The only phenylalanine in this target, a phage NinX family protein from Paraburkholderia, sits in a loop at the binding site, among hydrophobic and acidic neighbors. The binder is a 125-residue nanobody. All structures and binding effects here come from a model, and experiments might disagree.

Target (possibly one domain of the protein): MYVDELKGAWLDYWVGRAEGDSNLKMPLESAPDRKYSSDAALAKPIIDRQRIYIGSICDAELGNQSIACIGETDGRHLPLSADCFCLGDTDLEAAMRCYVYRTYGPDVA

Starting nanobody: EVQLQASGGGFVQPGGSLRLSCAASGYLSKNLGIGWFRQAPGKEREFVSAISLSSGGRTYYADSVKGRFTISRDNSKNTVYLQMNSLRAEDTATYYCAPVLIYRGRIYTFGDYYWGQGTQVTVSS

Predicted starting complex, target first:
């Protein structure tokens, strides 16, 4: 699975794996208990700990999207020196993809 | 803070040539690119060309300018150029350069942030 395509239950599963959550099961039959990519209370501690910056980017056809990055930024929307970028339809989706990418790389099996 | 400044515009006859320059001050990540955009009066801003700042320096062009425009980069001067040949009246616009993210075949801008002043290109007989 490519990390930049993870969403919903699969994204939440891999975030739970990165967090070391107990008794995780692949979301084939049931969703993970912790919905990191849609619950700000779960995501915020990760965002703060990992120093994930969240901003906006724009494509002429798709419009605005969220971008998340880890590394130094100019404190605005441009990740000037960041080594890790992930896009998402929401801020939390982008941020959690970025965390999974940083932890496991661009592809999770 | 990064600033991008476009220059080199002017008046030219159809079929003529101009070279635009985009001078970057400050640091830009190798994961980014620099893009040229243009806006004619009464029209939406449109993509013209982009170059990746990565070591491969991959280039990108809008279909309307392929074969006529060439984007290049001079790393020693921290400058990106747009060589515009075989200019046409429809190339008349204000040209801007901006940082871009080039990702999965798309060119993304960071809103209106980091856009410098544009440079006017006028192609008229």
């Amino acid at each position: 699975m490519y990390v930049d395509e993870l969403k919903g239950a699969w994204l939440d599963y891999w975030v739970g794996r990165a967090e070391g959550d107990s008794n995780l099961k692949m979301p084939l039959e049931s969703a993970p208990d912790r919905k990191y990519s849609s619950d700000a209370a779960l995501a915020k501690p990760i965002i703060d700990r990992q120093r994930i910056y969240i901003g906006s980017i724009c494509d002429a056809e798709l419009g605005n999207q969220s971008i998340a990055c880890i590394g130094e930024t100019d404190g605005r929307h441009l990740p000037l020196s960041a080594d890790c970028f992930c896009l998402g339809d929401t801020d939390l989706e982008a941020a959690m993809r970025c965390y999974v990418y940083r932890t496991y790389g661009p592809d999770v099996a | 803070e990064v600033q991008l400044q476009a220059s080199g515009g002017g008046f030219v006859q159809p079929g003529g040539s101009l070279r635009l320059s985009c001078a970057a001050s400050g640091y830009l990540s190798k994961n980014l690119g620099i893009g040229w955009f243009r806006q004619a009066p009464g029209k939406e801003r449109e993509f013209v060309s982009a170059i990746s700042l990565s070591s491969g320096g991959r280039t990108y062009y809008a279909d309307s300018v392929k074969g006529r425009f060439t984007i290049s980069r001079d790393n020693s001067k921290n400058t990106v150029y747009l060589q515009m040949n075989s200019l046409r009246a429809e190339d008349t616009a204000t040209y801007y350069c901006a940082p871009v993210l080039i990702y999965r075949g798309r060119i993304y801008t960071f809103g209106d942030y980091y856009w410098g002043q544009g440079t006017q290109v006028t192609v008229s007989s």

Numbering is sequential along each chain, not an antibody scheme. Initially, the nanobody's CDR3 covers a target strand around Ile57 and reaches the acidic loops nearby, while CDR1 lies against target Leu78, Leu80, Ser81 and Phe85. Each step mutates the template, meaning the best nanobody so far, and is judged against it.

Step 1 mutates Leu101 to Tyr and Tyr103 to Arg, both in CDR3, and is predicted to be neutral. Tyr101 rests on target Ile57, Phe85 and Leu87, where leucine made only glancing contacts. Arg103 gains a salt bridge to target Asp4 but gives up tyrosine's hydrogen bond and packing. Gains and losses may cancel, and the template stays.

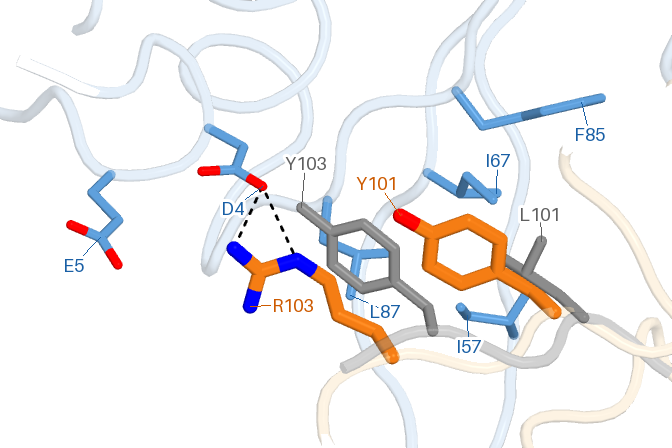
Leu101 to Tyr and Tyr103 to Arg near target Asp4, Ile57, Phe85 and Leu87, with old side chains gray, new ones orange and target residues blue. Each close-up shows one of several predicted models, with close polar atoms joined by dashes; the description keeps to bonds found in a majority of the models.

Step 2 combines Arg106 to Asn with Phe110 to Tyr in CDR3, and the predicted effect is strongly negative. The model cannot place this variant reliably, so only the old contacts offer clues. Asparagine cannot replace Arg106's salt bridges to target Asp59 and Glu61, and tyrosine adds a hydroxyl to a ring that lay against nonpolar target Ile57 and Leu78. Either could matter.

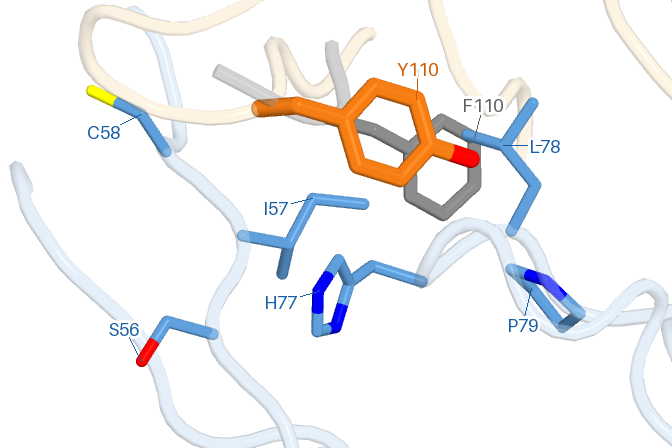
Phe110 to Tyr beside target Ile57 and Leu78.

In step 3, Asn31 to Ser in CDR1 plus Leu101 to Asn is predicted to be highly deleterious. No dependable pose emerges. Serine shortens a side chain that touched target Phe85, while Asn101 puts an amide near target Ile57, Ile67 and Leu87, which offer it little hydrogen bonding.

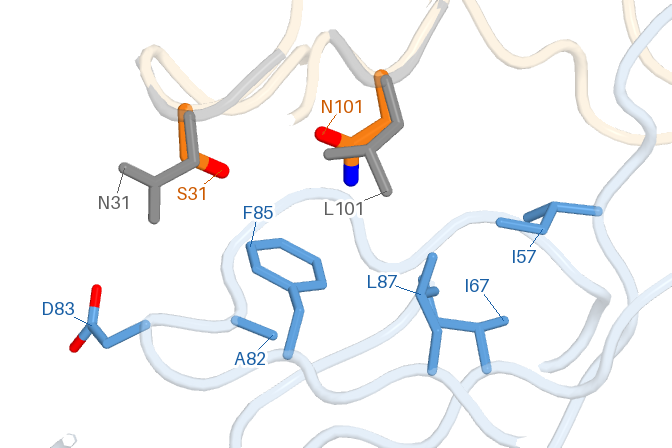
Leu101 to Asn and Asn31 to Ser, overlaid on the template's pose near target Ile57, Ile67, Phe85 and Leu87.

Step 4 pairs Leu28 to Val in CDR1 with Arg106 to Asn, for a strongly negative predicted effect. The binding mode becomes uncertain. Leu28 only brushed target Leu78 and Leu80, so the loss of Arg106's salt bridges is the likelier cause.

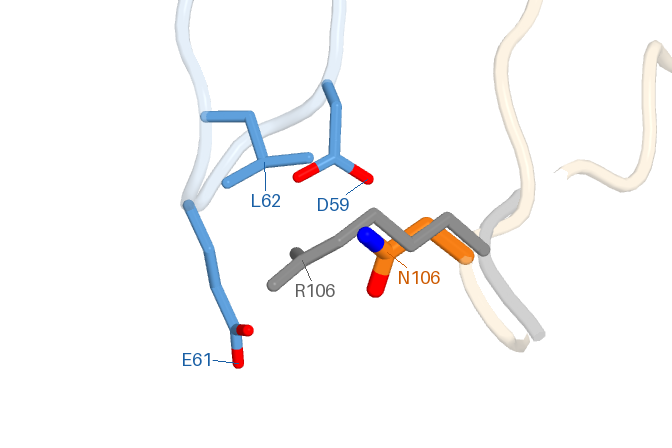
Arg106 to Asn by target Asp59, Glu61 and Leu62.

Arg104 to Val and Arg106 to Ser make up step 5, which is predicted to be severely deleterious. Placement is unreliable. Arg104 in CDR3 paired with target Asp4 and Glu5, so this variant removes the positive charge facing both acidic patches.

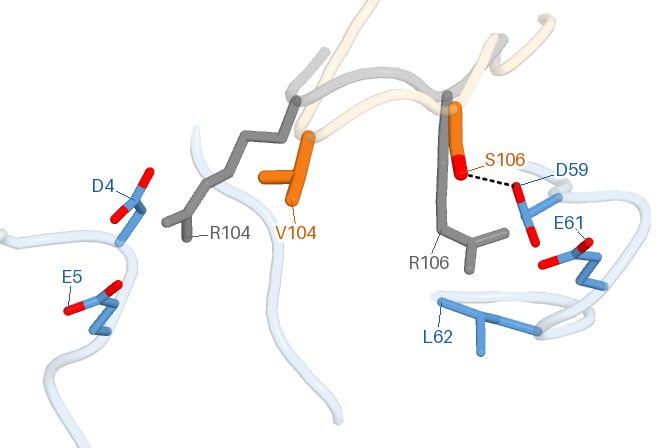
Arg104 to Val and Arg106 to Ser by target Asp4, Glu5, Asp59 and Glu61.

For step 6, Arg106 to Gly and Tyr113 to Lys in CDR3, the predicted effect is strongly negative. There is no trustworthy pose. Tyr113's ring lay against target His77, and glycine leaves nothing to reach target Asp59, Glu61 or Leu62. Every variant lacking Arg106 has fared this badly, which implicates that position, although each carries a second mutation.

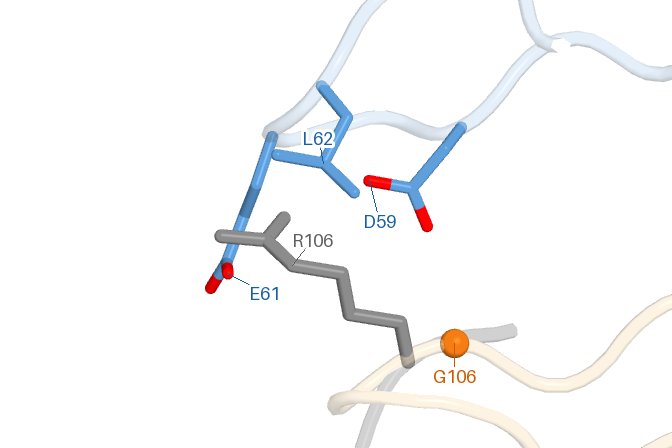
Arg106 to Gly near target Asp59, Glu61 and Leu62.

Step 7, Asn31 to Ser with Gly56 to Ser in CDR2, is predicted to be neutral and is not kept. Ser31 only grazes target Phe85, but nanobody Leu32 now packs there. Nanobody position 56 has no lasting contact either way. Since Ser31 is tolerated here, Asn101 becomes the main suspect in step 3.

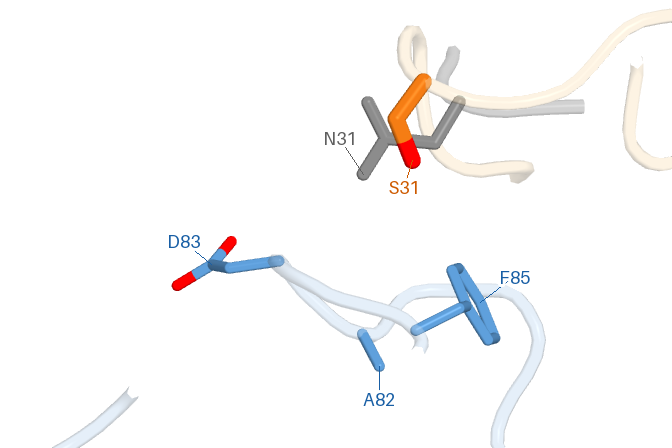
Asn31 to Ser near target Ala82, Asp83 and Phe85.

Step 8 brings Pro99 to Ala and Tyr113 to Arg in CDR3, with essentially no predicted effect. Alanine loses proline's contact with target Leu78, while Arg113 exchanges packing on target His77 for a hydrogen bond to the backbone of target Arg76. Neither old contact seems essential, and the template is unchanged.

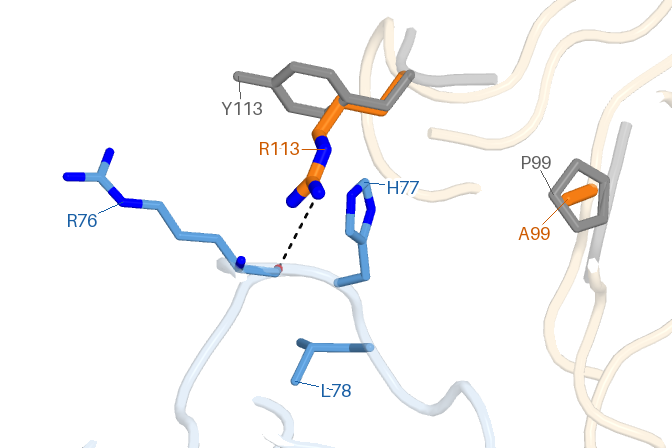
Pro99 to Ala and Tyr113 to Arg beside target Arg76, His77 and Leu78.

Phe110 to Leu and Tyr113 to Asn, in step 9, are together predicted to be highly deleterious. The model finds no convincing arrangement. Leucine is hydrophobic but may be too small to span target Ile57 and Leu78 as the ring did. Losing Tyr113's packing on target His77 could also contribute.

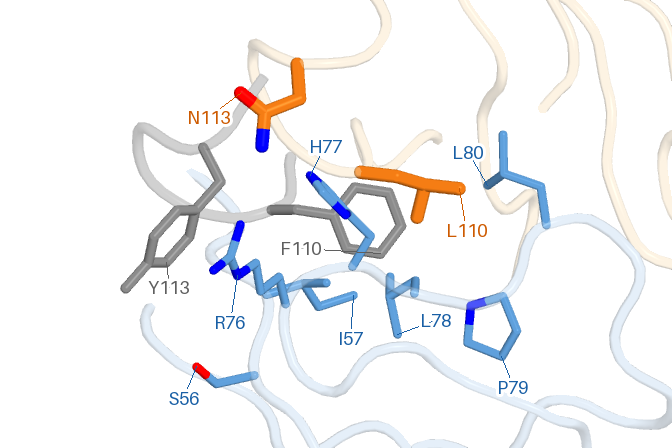
Phe110 to Leu and Tyr113 to Asn near target Ile57, His77 and Leu78.

In step 10, Lys30 to Ser in CDR1 accompanies Thr109 to Pro in CDR3, and the predicted effect is strongly negative. The pose is unresolved. Lys30 had no stable contact, whereas Thr109 made a backbone-to-backbone hydrogen bond with target Cys58. Proline lacks an amide hydrogen and restricts the backbone, so it probably disrupts that pairing.

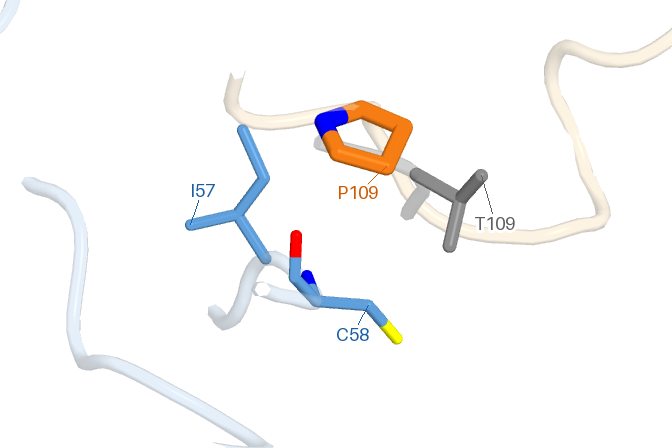
Thr109 to Pro against target Ile57 and Cys58.

Step 11, Leu101 to Phe with Thr109 to Pro, is predicted to be deleterious. Phe101 packs against target Ile67, Phe85 and Leu87, but Pro109 loses the bond to target Cys58. Neighboring nanobody Tyr108 also loses its contact with Cys58 and its hydrogen bond to target Gln65. Extra hydrophobic packing apparently cannot make up for the disturbed strand pairing.

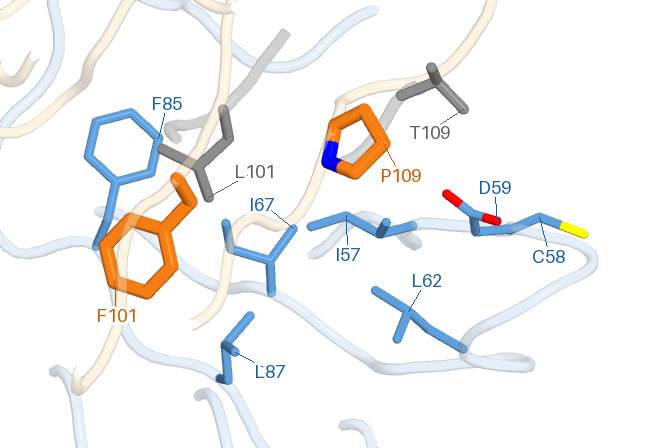
Leu101 to Phe and Thr109 to Pro among target Ile57, Cys58, Ile67, Phe85 and Leu87.

With Ser29 to Trp in CDR1 and Leu101 to Asn, step 12 has a strongly negative predicted effect. No reliable complex results. Tryptophan may crowd target Pro79, Leu80 and Ala82, which serine just touched. However, Asn101 also appears in step 3 and could account for the outcome alone.

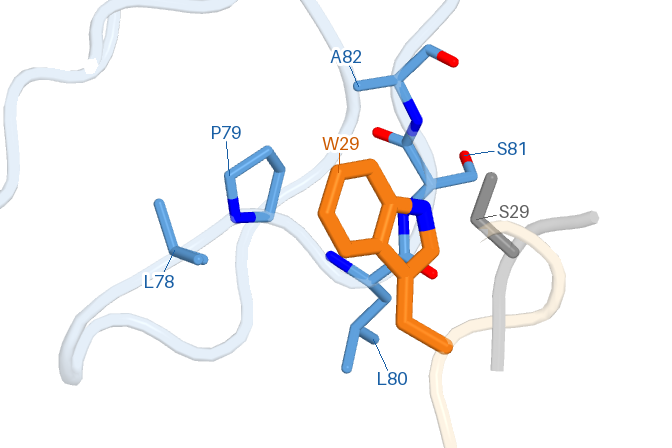
Ser29 to Trp beside target Pro79, Leu80 and Ala82.

Step 13 joins Tyr103 to Arg with Thr109 to Met and is predicted to be beneficial, making this the new template. Arg103 forms a salt bridge with target Asp4, hydrogen-bonds to the backbone of target Phe85 and, unlike in step 1, retains packing on target Leu87. Met109 preserves the backbone bond to target Cys58. Nanobody Ser29 also engages target Ser81, Ala82 and Phe85, but it did so in neutral step 1 too. Neither mutation can take sole credit.

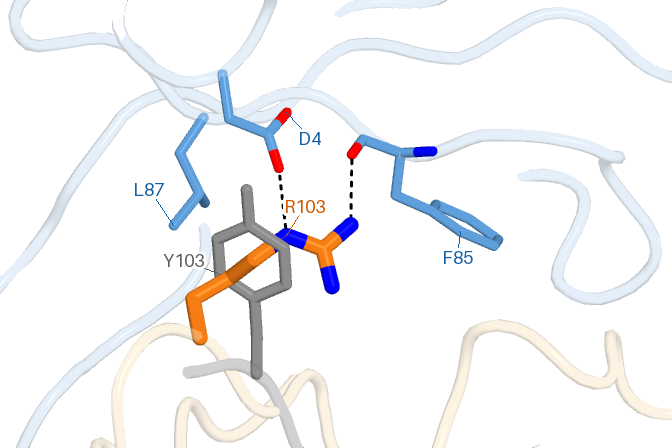
Tyr103 to Arg with target Asp4, Phe85 and Leu87.

Step 14 reverts Arg103 to Tyr and mutates Arg104 to Phe, and the predicted effect is negative. Tyr103 still reaches target Asp4 and Leu87, but Arg103's salt bridge and backbone bond disappear, as does Arg104's salt bridge to target Glu5. Phe104 only skims target Asp4. Uncharged rings seem a poorer match for this acidic patch.

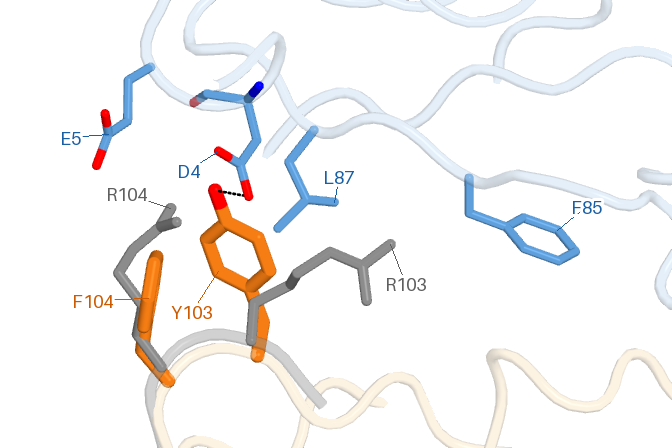
Arg103 to Tyr and Arg104 to Phe near target Asp4, Glu5, Phe85 and Leu87.

For step 15, Tyr27 to Asp in CDR1 and Tyr114 to Val in CDR3, the predicted effect is positive, and both enter the template. Asp27 hardly reaches target Ser81, where tyrosine packed, and Val114 gives up contacts with target His77, Leu78 and Leu80. These losses do not explain the gain. Elsewhere, nanobody Phe110 now packs on target Phe85, and nanobody Gly111 makes a backbone-to-backbone hydrogen bond with target Ser56. Removing two bulky rings may let CDR3 settle closer to the strand.

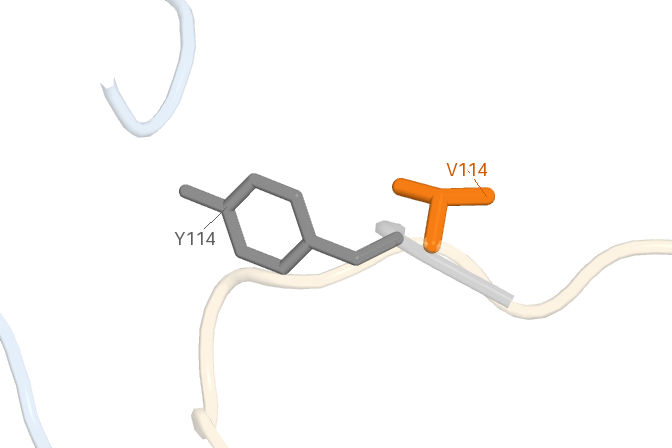
Tyr114 to Val, with the old nanobody overlaid on the new pose and no target residue near enough to draw.

Step 16, Asn31 to Ser plus Tyr113 to Arg, is predicted to be deleterious. Each appeared in a neutral step earlier, but the contacts have shifted. Asn31 in this template hydrogen-bonds to the backbone of target Asp83, a bond the shorter serine loses. Arg113 keeps tyrosine's packing on target Leu80, though neighboring nanobody Asp112 loses its hydrogen bond to target Tyr53.

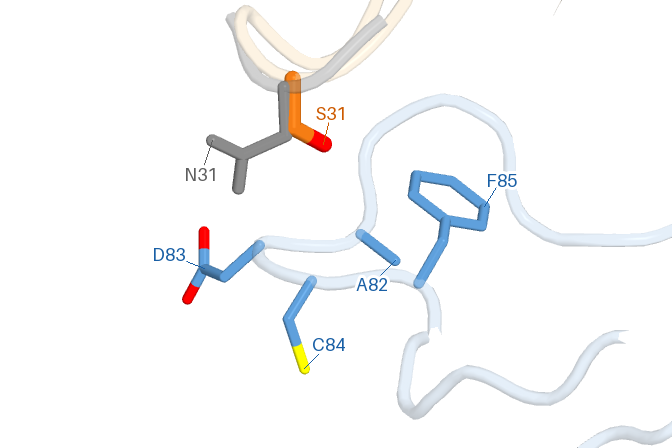
Asn31 to Ser beside target Ala82, Asp83, Cys84 and Phe85.

Step 17 combines Arg103 to Tyr with Tyr113 to Arg, for a negative predicted effect. Tyr103 contacts target Asp4 and Leu87 but loses arginine's bond to the target Phe85 backbone. Arg113 still lies on target Leu80. The lost bond is a plausible cause, although Arg113, shared with step 16, may suit that hydrophobic neighbor less well than tyrosine.

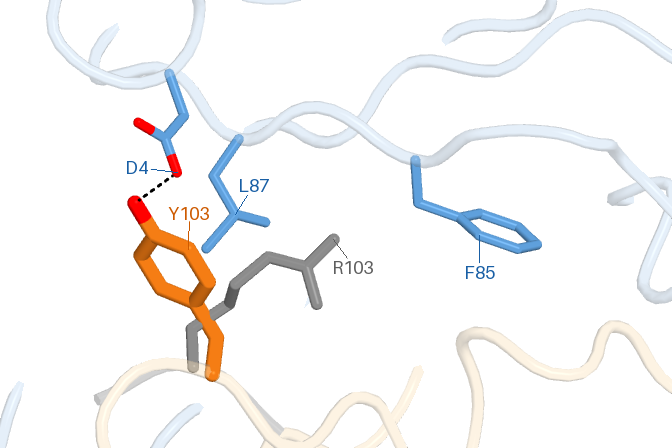
Arg103 to Tyr near target Asp4, Phe85 and Leu87.

The best design is the step 15 template, carrying Tyr27 to Asp, Tyr103 to Arg, Thr109 to Met and Tyr114 to Val. It is predicted to be far better than the start, with moderate confidence in the modelled interface.

Final nanobody: EVQLQASGGGFVQPGGSLRLSCAASGDLSKNLGIGWFRQAPGKEREFVSAISLSSGGRTYYADSVKGRFTISRDNSKNTVYLQMNSLRAEDTATYYCAPVLIRRGRIYMFGDYVWGQGTQVTVSS

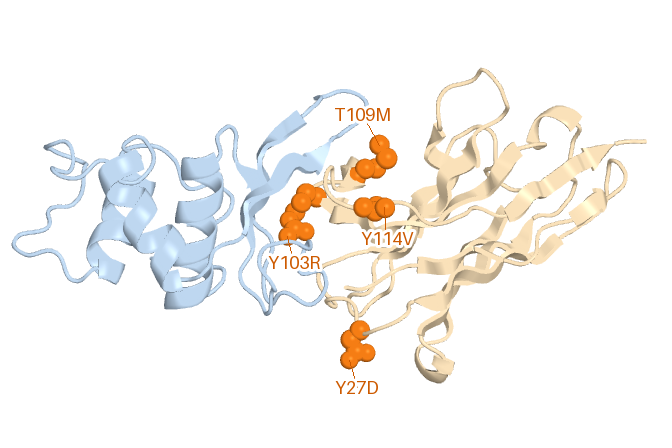
The final complex, with the target pale blue, the nanobody pale orange and side chains that differ from the start as orange spheres.

The predictions favor a CDR3 that pairs backbones with the target strand, nanobody positions 109 and 111 meeting target Cys58 and Ser56. Around that pairing they favor hydrophobic side chains: nanobody Leu101, Tyr108 and Phe110 over the patch of target Ile57, Ile67, Leu78, Phe85 and Leu87. At the edges they favor arginines, with nanobody Arg106 facing target Asp59 and Glu61, Arg104 facing target Asp4 and Glu5, and Arg103 reaching the target Phe85 backbone. In CDR1, compact polar Ser29 and Asn31 suit the backbone of the target loop from Leu80 to Asp83, while the nanobody's tyrosines at 27 and 114 appear dispensable.

Because the mutations come in pairs, individual assignments remain inferences. The predictions argue most clearly against removing the nanobody's Arg106, putting proline at 109 or placing asparagine at 101, and they also discourage replacing Phe110.